Client: The target is a cupin domain-containing protein from Undibacterium.

Target sequence: MAIPYLQSGQVCSVLPADVATDTLQSLALFKDPHLEVIRMVLPAGKTIPPHHVNGPITIHCLAGEVAVKSEQQTYSLDAGDLQYFAGGVEHQLEAMQASVLLVSIVLIPSSAS

Starting binder sequence: SKERREKIYELLKEVKKFVEELEKKASSENLKQLRGLSEHMYQVVKDAEKPSTPITIALIKLQLESLKKIVEKIEKEFGVSNEEIMKKLDELLQ

Backbone model:
């Protein structure tokens, strides 16, 4: 049964201890007018091409290892690491191994980034 | 795009029919996963009709890839094939 969007005050397990990464699914945990929170599950070698969002974004690595490239710098995120980008800052990702990320996006209603 | 969203809606409709037909025959953890993911995807795609972000697009692509893997497992489990669903998935994943 799919997990419905979290309602205010509800708790979910983002990284269930007894679920293998290759069976865990990518989900939008919730989206409201101001904030979207996504669990992204990336197989080893998966890339997310260069992109940006209008508002601030955090990328929190919960399992695995992800290389993040931005402004000609490459960062390594291991489990427990959190990275922040201001709105409009371009970045791209590559999963160095199967990885689980918690991504939080502040939604800004501007038409331009 | 609107055209891509409509193709995803058509896929999810066919997935729902496929799940409902097979649920009449047997209960299956793979069928529960397929039903759950497809119902969630409908909500994600509907909400992306607001300004979509590249992250939302990446999420949907990851979900389509997961959908394909689950359908393949169900095809093996039940000894069936659904060429229409697989064709729609391949078109969306190109």
């Amino acid at each position: 049964m799919a997990i419905p969007y979290l309602q205010s005050g509800q708790v979910c397990s983002v990284l269930p201890a007894d679920v293998a990464t290759d069976t865990l699914q990518s989900l939008a945990l919730f989206k409201d007018p101001h904030l979207e929170v996504i669990r992204m599950v990336l197989p080893a070698g998966k890339t997310i091409p260069p992109h940006h969002v209008n508002g601030p974004i955090t990328i929190h690595c919960l399992a695995g290892e992800v290389a993040v490239k931005s402004e000609q710098q490459t960062y390594s995120l291991d489990a427990g690491d959190l990275q922040y980008f201001a709105g409009g800052v371009e970045h791209q990702l590559e999963a160095m191994q199967a990885s689980v990320l918690l991504v939080s996006i502040v939604l800004i209603p501007s038409s331009a980034s | 795009s609107k055209e891509r969203r409509e193709k995803i809606y058509e896929l999810l409709k066919e997935v729902k029919k496929f799940v409902e037909e097979l649920e009449k025959k047997a209960s299956s953890e793979n069928l529960k996963q397929l039903r759950g993911l497809s119902e969630h995807m409908y909500q994600v795609v509907k909400d992306a009709e607001k300004p979509s972000t590249p992250i939302t697009i990446a999420l949907i692509k990851l979900q389509l890839e997961s959908l394909k893997k689950i359908v393949e497992k169900i095809e093996k489990e039940f000894g069936v094939s659904n060429e229409e669903i697989m064709k729609k998935l391949d078109e969306l994943l190109q």

Consultant: Every structure and outcome here is a prediction, and none rests on a binding measurement.

Client: The first trial is Q63F/I70Y, on the binder's third helix. Gln63 hydrogen-bonds to the backbone of target Ser26, and Ile70 grazes target Gln25. What happens?

Consultant: Predicted affinity falls, so the starting design remains the reference. Phe63 rests against target Ser26 and Leu27, while Tyr70 finds no steady partner. Losing the hydrogen bond may be the cause, though the two substitutions cannot be separated.

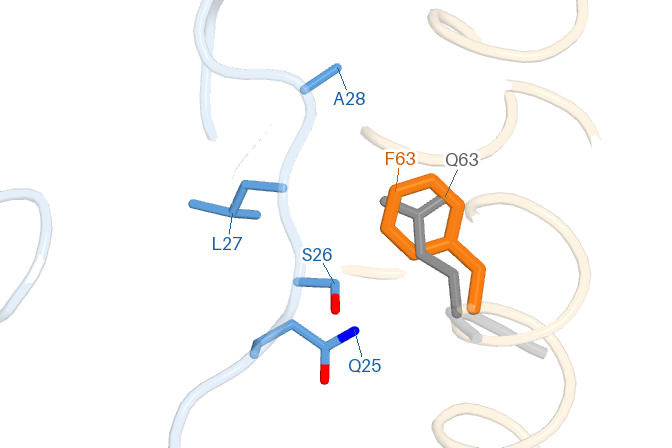
Q63F near target Ser26 and Leu27, with the old side chain gray, the new one orange and target residues blue. Here and below, any dashes link polar atoms that lie close in one sampled model; only those that persist from model to model count as bonds in the text.

Client: What about Q63S alone, replacing that same hydrogen-bonding glutamine?

Consultant: It is predicted to impair binding. Ser63 only brushes target Ser26, and binder Leu62 loses its contact there. Serine is polar but probably too short to reach the backbone.

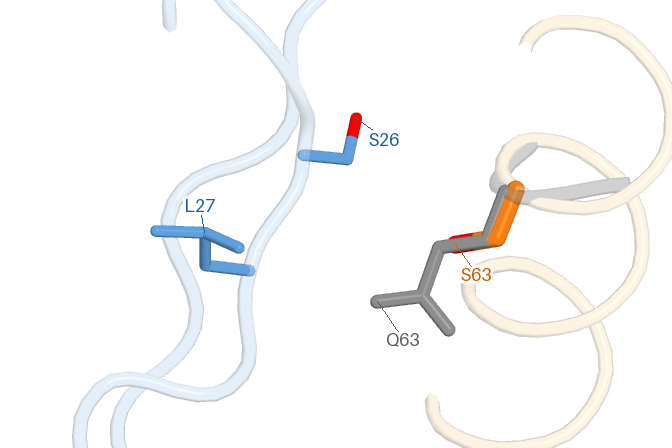
Q63S beside target Ser26 and Leu27.

Client: Binder Leu59, also in the third helix, lies against target Ser26, Leu27, Ala28 and Ile38. How does L59R fare?

Consultant: Predicted binding is much weaker, and no reliable pose emerges. The leucine covers a largely nonpolar patch, where burying a long, charged side chain is probably costly.

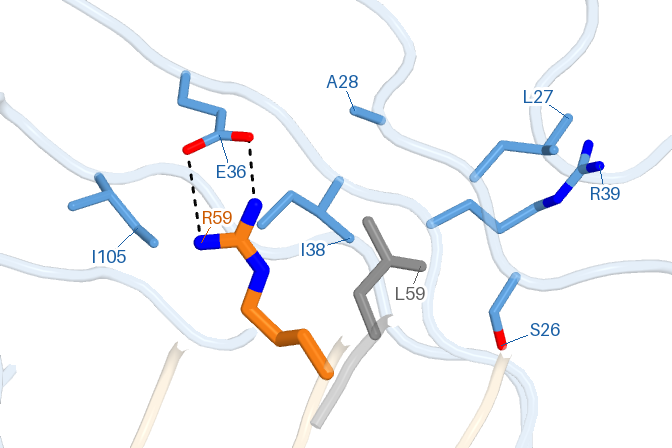
L59R with target Ser26, Leu27, Ala28 and Ile38.

Client: And I55D/L62D? Binder Ile55 touches target His51, Ile57 and Ile105, while Leu62 touches target Ser26, Leu42 and Lys46.

Consultant: The pair comes out far behind in the prediction. Asp55 hydrogen-bonds to target His51 and still touches Ile105; Asp62 hydrogen-bonds to target Ser26 and forms a salt bridge with Lys46. These polar contacts apparently cannot repay the loss of hydrophobic packing.

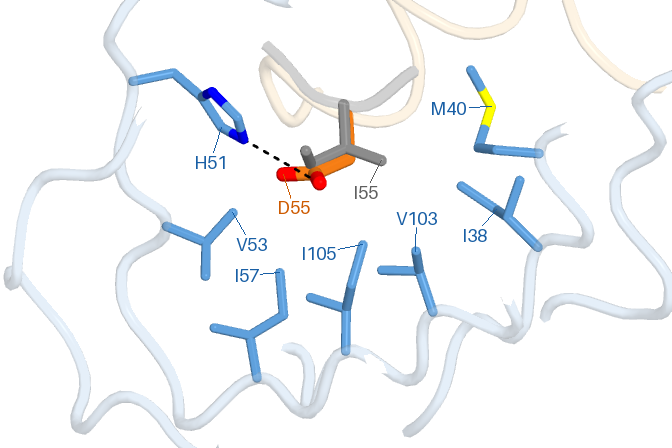
I55D among target His51, Ile57 and Ile105.

Client: In the binder's second helix, His40 sits against target Tyr5, Leu27 and Ala28 and hydrogen-bonds to the Ala28 backbone. What does H40N do?

Consultant: Predicted affinity rises, and this becomes the reference. Asn40 keeps the Leu27 contact and the Ala28 bond, and adds a hydrogen bond to the backbone of target Pro4. Its compact amide, both donor and acceptor, may fit between these backbone groups better than a ring.

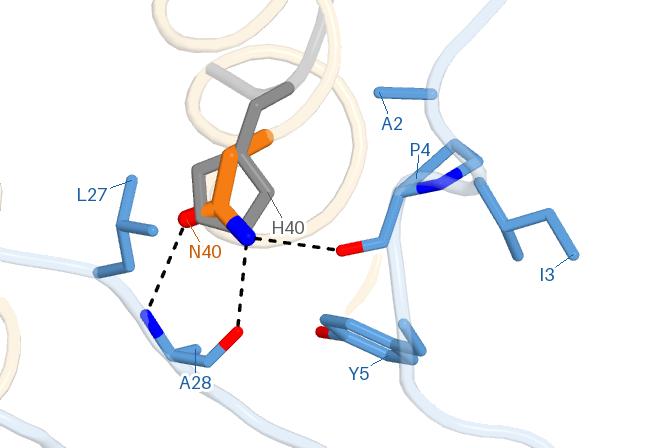
H40N with target Pro4, Tyr5, Leu27 and Ala28.

Client: Binder Arg35, in the same helix, has no lasting contact with the target. What about R35K?

Consultant: The prediction is essentially unchanged, and the reference stays. Lys35 finds no partner either, as one might expect of a charge-preserving swap outside the interface.

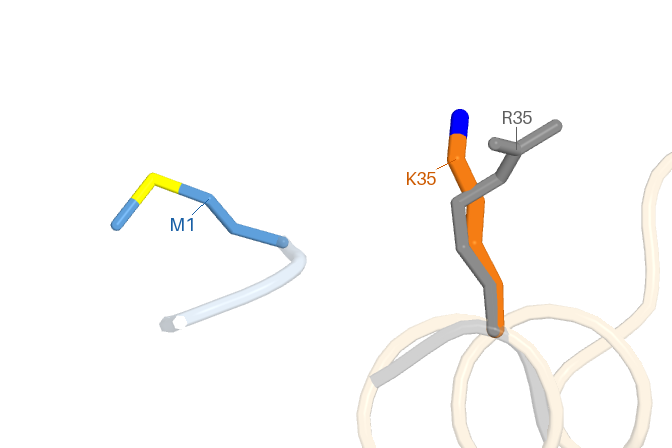
R35K with target Met1.

Client: Next is Q33E/N40H/I55E/Q63M. The backbone of binder Gln33 hydrogen-bonds to target Gln25, and Ile55 touches target His51 and Ile105. Asn40 and Gln63 make their bonds to the target backbone.

Consultant: This is far inferior by the score. Glu33 bonds to target Gln25, His40 to the target backbone at Ile3 and Ala28, and Glu55 to target His51 and His91. However, Glu55 also brings a charge against target Met40, Ile57 and Ile105, Met63 loses the Ser26 bond, and the earlier gain at position 40 is reversed. Any of these could contribute.

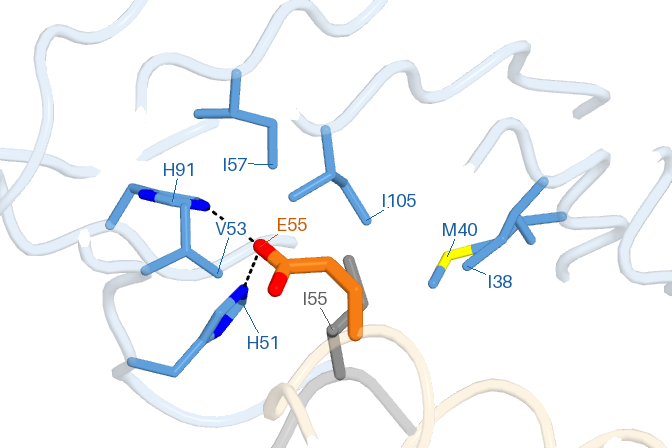
I55E among target Met40, His51, Ile57, His91 and Ile105.

Client: How about I55L/L59E/K61I/I70V? Binder Ile55 and Leu59 cover their nonpolar patches, Lys61 lies near the like charge of target Lys46, and Ile70 skims target Gln25.

Consultant: Predicted affinity falls sharply, with no trustworthy pose from which to read contacts. Glu59 is the natural suspect, given what arginine does there, but this trial does not isolate it.

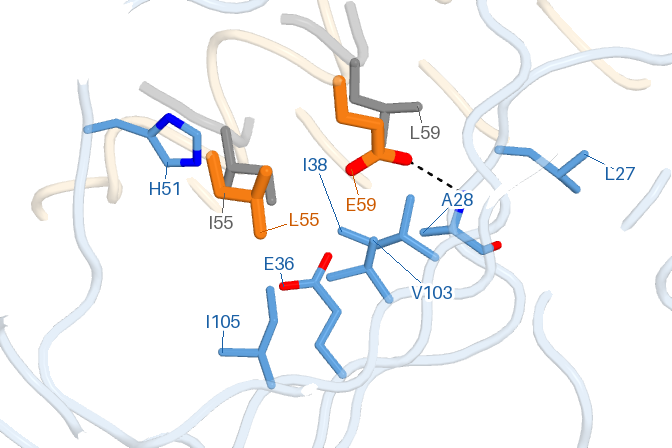
L59E and I55L with target Leu27, Ala28, Ile38, His51 and Ile105.

Client: Then Q33K/L37E/L59F/K73E. Binder Gln33 and Leu37 both meet target Gln25, Leu59 covers the patch around target Leu27, and Lys73 has no steady partner.

Consultant: Predicted binding is weaker. Lys33 and Glu37 both touch and hydrogen-bond to target Gln25, and Glu73 stays free. Phe59 reaches target Met40 but leaves Ala28, while binder Ile55 loses target Ile105 and binder Leu62 loses target Ser26. The ring may be crowding its neighbors out of place, though the other substitutions could share the blame.

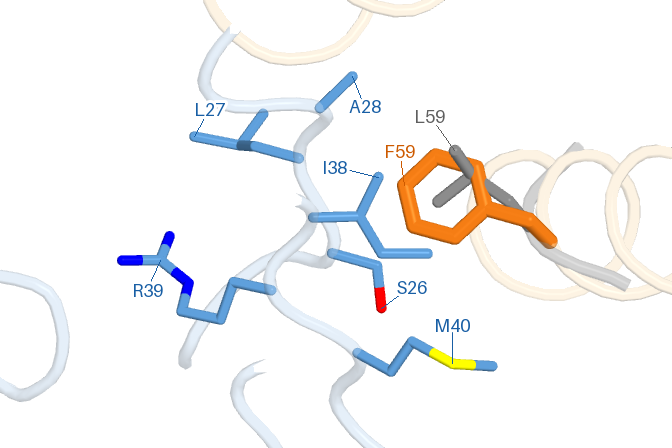
L59F with target Ser26, Leu27, Ala28, Ile38 and Met40.

Client: What of L62Y/Q63A/E65D/I70L? Binder Leu62 and Gln63 meet target Ser26, Leu62 also touches target Leu42 and Lys46, Glu65 forms a salt bridge with that lysine, and Ile70 grazes target Gln25.

Consultant: Together they are predicted to impair binding severely. Tyr62 leaves target Ser26, touching Leu42, Pro43 and Lys46 and bonding to the Thr47 backbone. Ala63 loses the hydrogen bond, Asp65 loses the salt bridge, and Leu70 remains marginal. The shorter side chains at 63 and 65 probably cannot reach their partners.

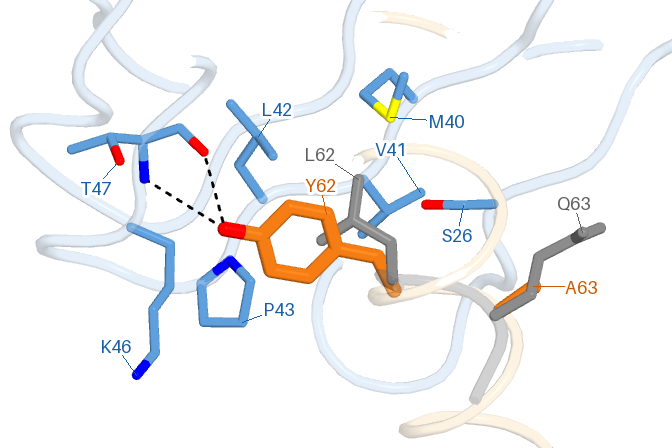
L62Y and Q63A with target Ser26, Leu42, Pro43, Lys46 and Thr47.

Client: Binder Gln43, in the second helix, leans on target Pro4 and Tyr5. Does Q43L change anything?

Consultant: It comes out level in the prediction and is not kept. Leu43 touches the same residues, suggesting that a side chain of about this size serves whether polar or not.

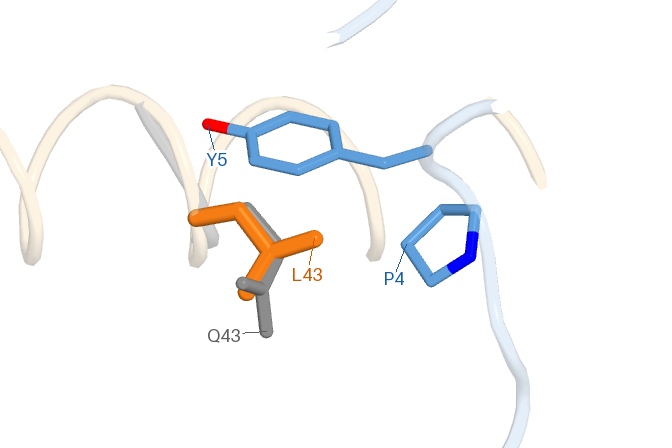
Q43L against target Pro4 and Tyr5.

Client: And N40S/L62Q? Binder Asn40 bonds to the backbone of target Pro4 and Ala28, and Leu62 lies on target Ser26, Leu42 and Lys46.

Consultant: Predicted affinity drops steeply. Ser40 loses its hydrogen bonds and hardly reaches target Leu27 and Ala28. Gln62 touches target Met40, Leu42 and Lys46, putting a polar amide on a rather greasy surface. Either change could account for the result.

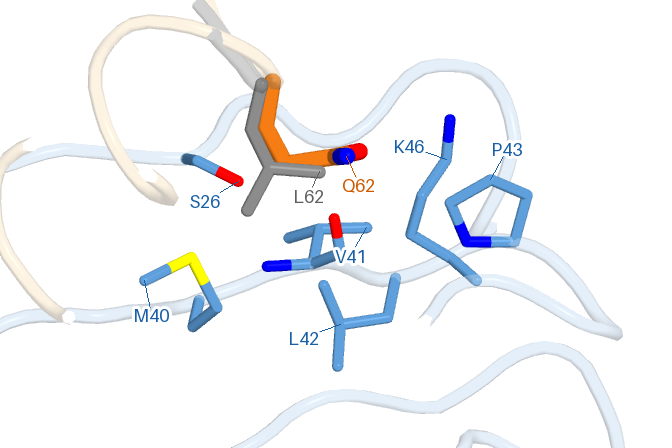
L62Q with target Ser26, Met40, Leu42 and Lys46.

Client: What about Q33E alone? Binder Gln33 bonds to target Gln25 through its own backbone.

Consultant: Predicted binding is about the same, so the reference stands. Glu33 only brushes target Thr23 and Gln25, which suggests that the lost bond matters little.

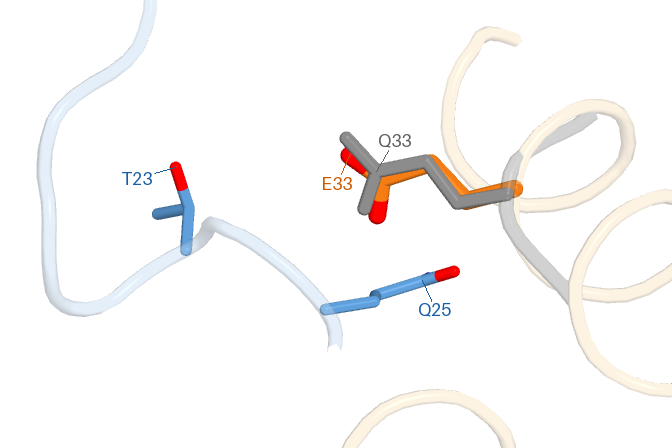
Q33E near target Thr23 and Gln25.

Client: Now Q63F/K73N. Binder Gln63 has its bond to target Ser26, while Lys73 touches nothing steadily.

Consultant: The variant lands far behind in the prediction. Phe63 rests on target Leu27, binder Leu59 loses that same contact, and Asn73 stays free. As in the first trial, the ring seems to displace Leu59 as well as giving up the hydrogen bond.

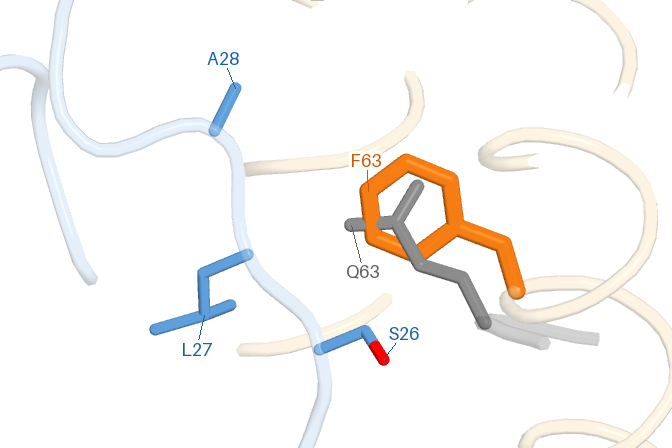
Q63F with target Ser26, Leu27 and Ala28.

Client: How does M41T/A58I do? Binder Met41, in the second helix, has no steady target contact, and Ala58, in the third, touches target Ile48.

Consultant: It is superior by the score and becomes the reference. Ile58 spans target Met40, Ile48 and His51, while Thr41 stays clear of the target. The larger hydrophobic side chain plausibly fills space that alanine leaves open, although Thr41 may contribute indirectly.

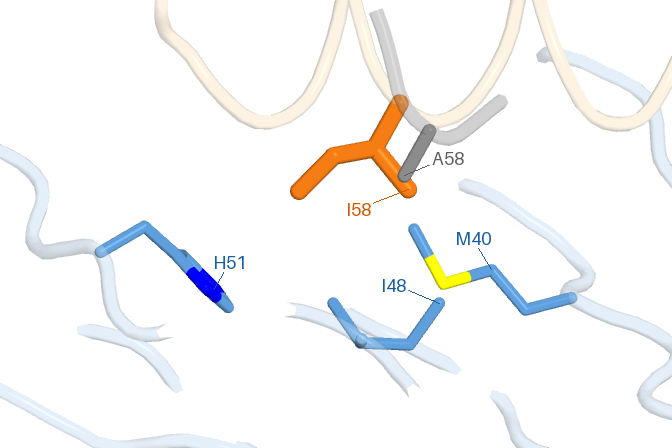
A58I against target Met40, Ile48 and His51.

Client: And I58A/K61E? Binder Ile58 has those contacts, while Lys61 now has no steady partner.

Consultant: Predicted affinity holds about even, and the reference is retained. Ala58 touches only target Ile48, but Glu61 forms a salt bridge with target Lys46. The bridge may offset the lost packing, or Ile58 may matter less than it appears to.

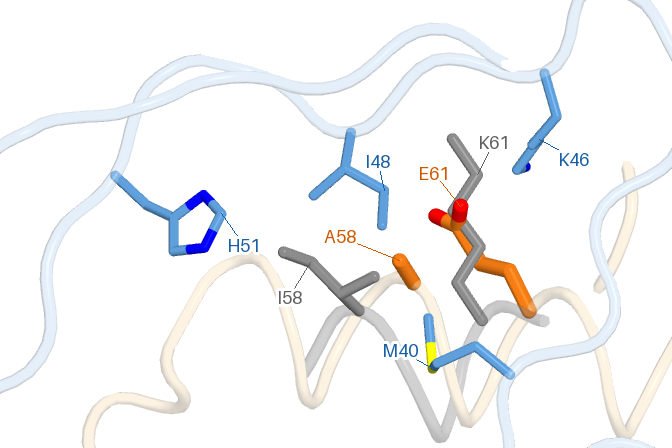
I58A and K61E with target Met40, Lys46, Ile48 and His51.

Client: What about E39F/D47W, in the second helix? Binder Glu39 grazes target Ala2, and Asp47 both touches and hydrogen-bonds to target Tyr5.

Consultant: Predicted binding is far weaker, and no dependable pose is found. Tryptophan removes the carboxylate that bonds to Tyr5 and may be too bulky there, but an effect of Phe39 cannot be excluded.

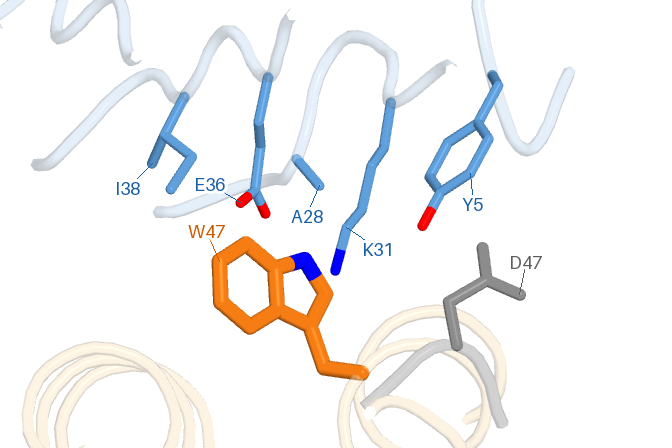
D47W, laid onto the earlier design's pose, with target Tyr5, Ala28, Lys31 and Glu36.

Client: And Q33E/K50E/P51G/K88L? Binder Gln33 now just skims target Thr23 and Gln25, and the backbone of Pro51, in a loop, bonds to target Lys31. Lys50 in the second helix and Lys88 in the fourth have no steady target contacts.

Consultant: This combination is predicted to improve binding and becomes the reference. Glu33 grazes target Gln25, Gly51 grazes target Lys31, and Glu50 and Leu88 make no lasting contact. The contacts do not explain the gain, and no single substitution can be credited.

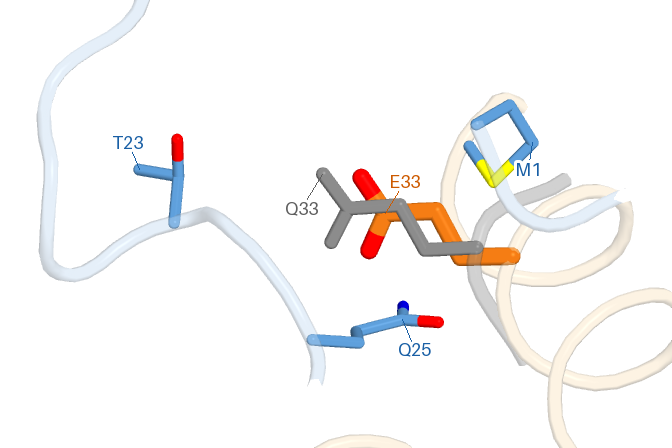
Q33E near target Thr23 and Gln25.

Client: Which design is best overall?

Consultant: That last one, which carries Q33E/H40N/M41T/K50E/P51G/A58I/K88L. It comes out far ahead of the start in the prediction, with a confidently modelled interface.

Final binder sequence: SKERREKIYELLKEVKKFVEELEKKASSENLKELRGLSENTYQVVKDAEEGSTPITIILIKLQLESLKKIVEKIEKEFGVSNEEIMKLLDELLQ

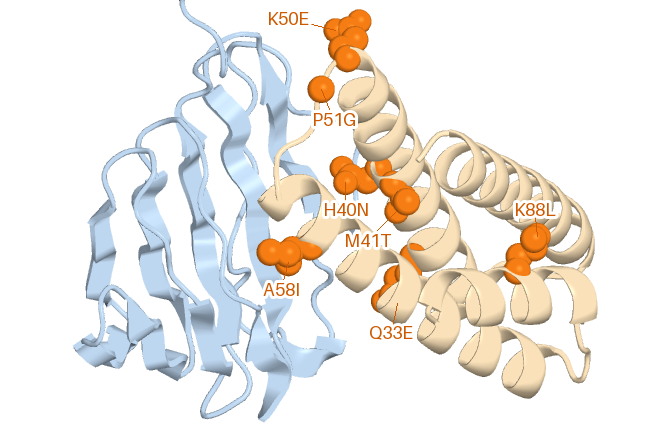
The whole final complex, with the target pale blue, the binder pale orange and side chains that differ from the start as orange spheres.

Client: So what does this target want from a binder?

Consultant: The predictions favor a hydrophobic stripe along the binder's third helix. Ile55 meets target His51, Val53 and Ile105; Leu59 covers target Ser26, Leu27, Ala28 and Ile38; and Leu62 meets target Ser26 and Leu42. Isoleucine at 58 extends the stripe to target Ile48 and His51, though alanine does about as well when accompanied by Glu61.

Around that stripe, they favor polar side chains with the right reach: Asn40 to the backbone of target Ala28, Gln63 to the backbone of target Ser26, Asp47 to target Tyr5 and Glu65 to target Lys46. The evidence is most direct for Asn40 and Gln63, where single substitutions were tested. Binder positions 33, 35 and 43 tolerate the lone swaps tried.

The predictions argue against charges at 55, 59 or 62, aromatic rings at 47, 59, 62 or 63, and side chains too short to reach their partners at 40, 63 or 65, although most of those warnings come from combined substitutions. On this target, a new hydrogen bond or salt bridge does not appear to make up for disturbing the hydrophobic stripe at 55, 59 and 62.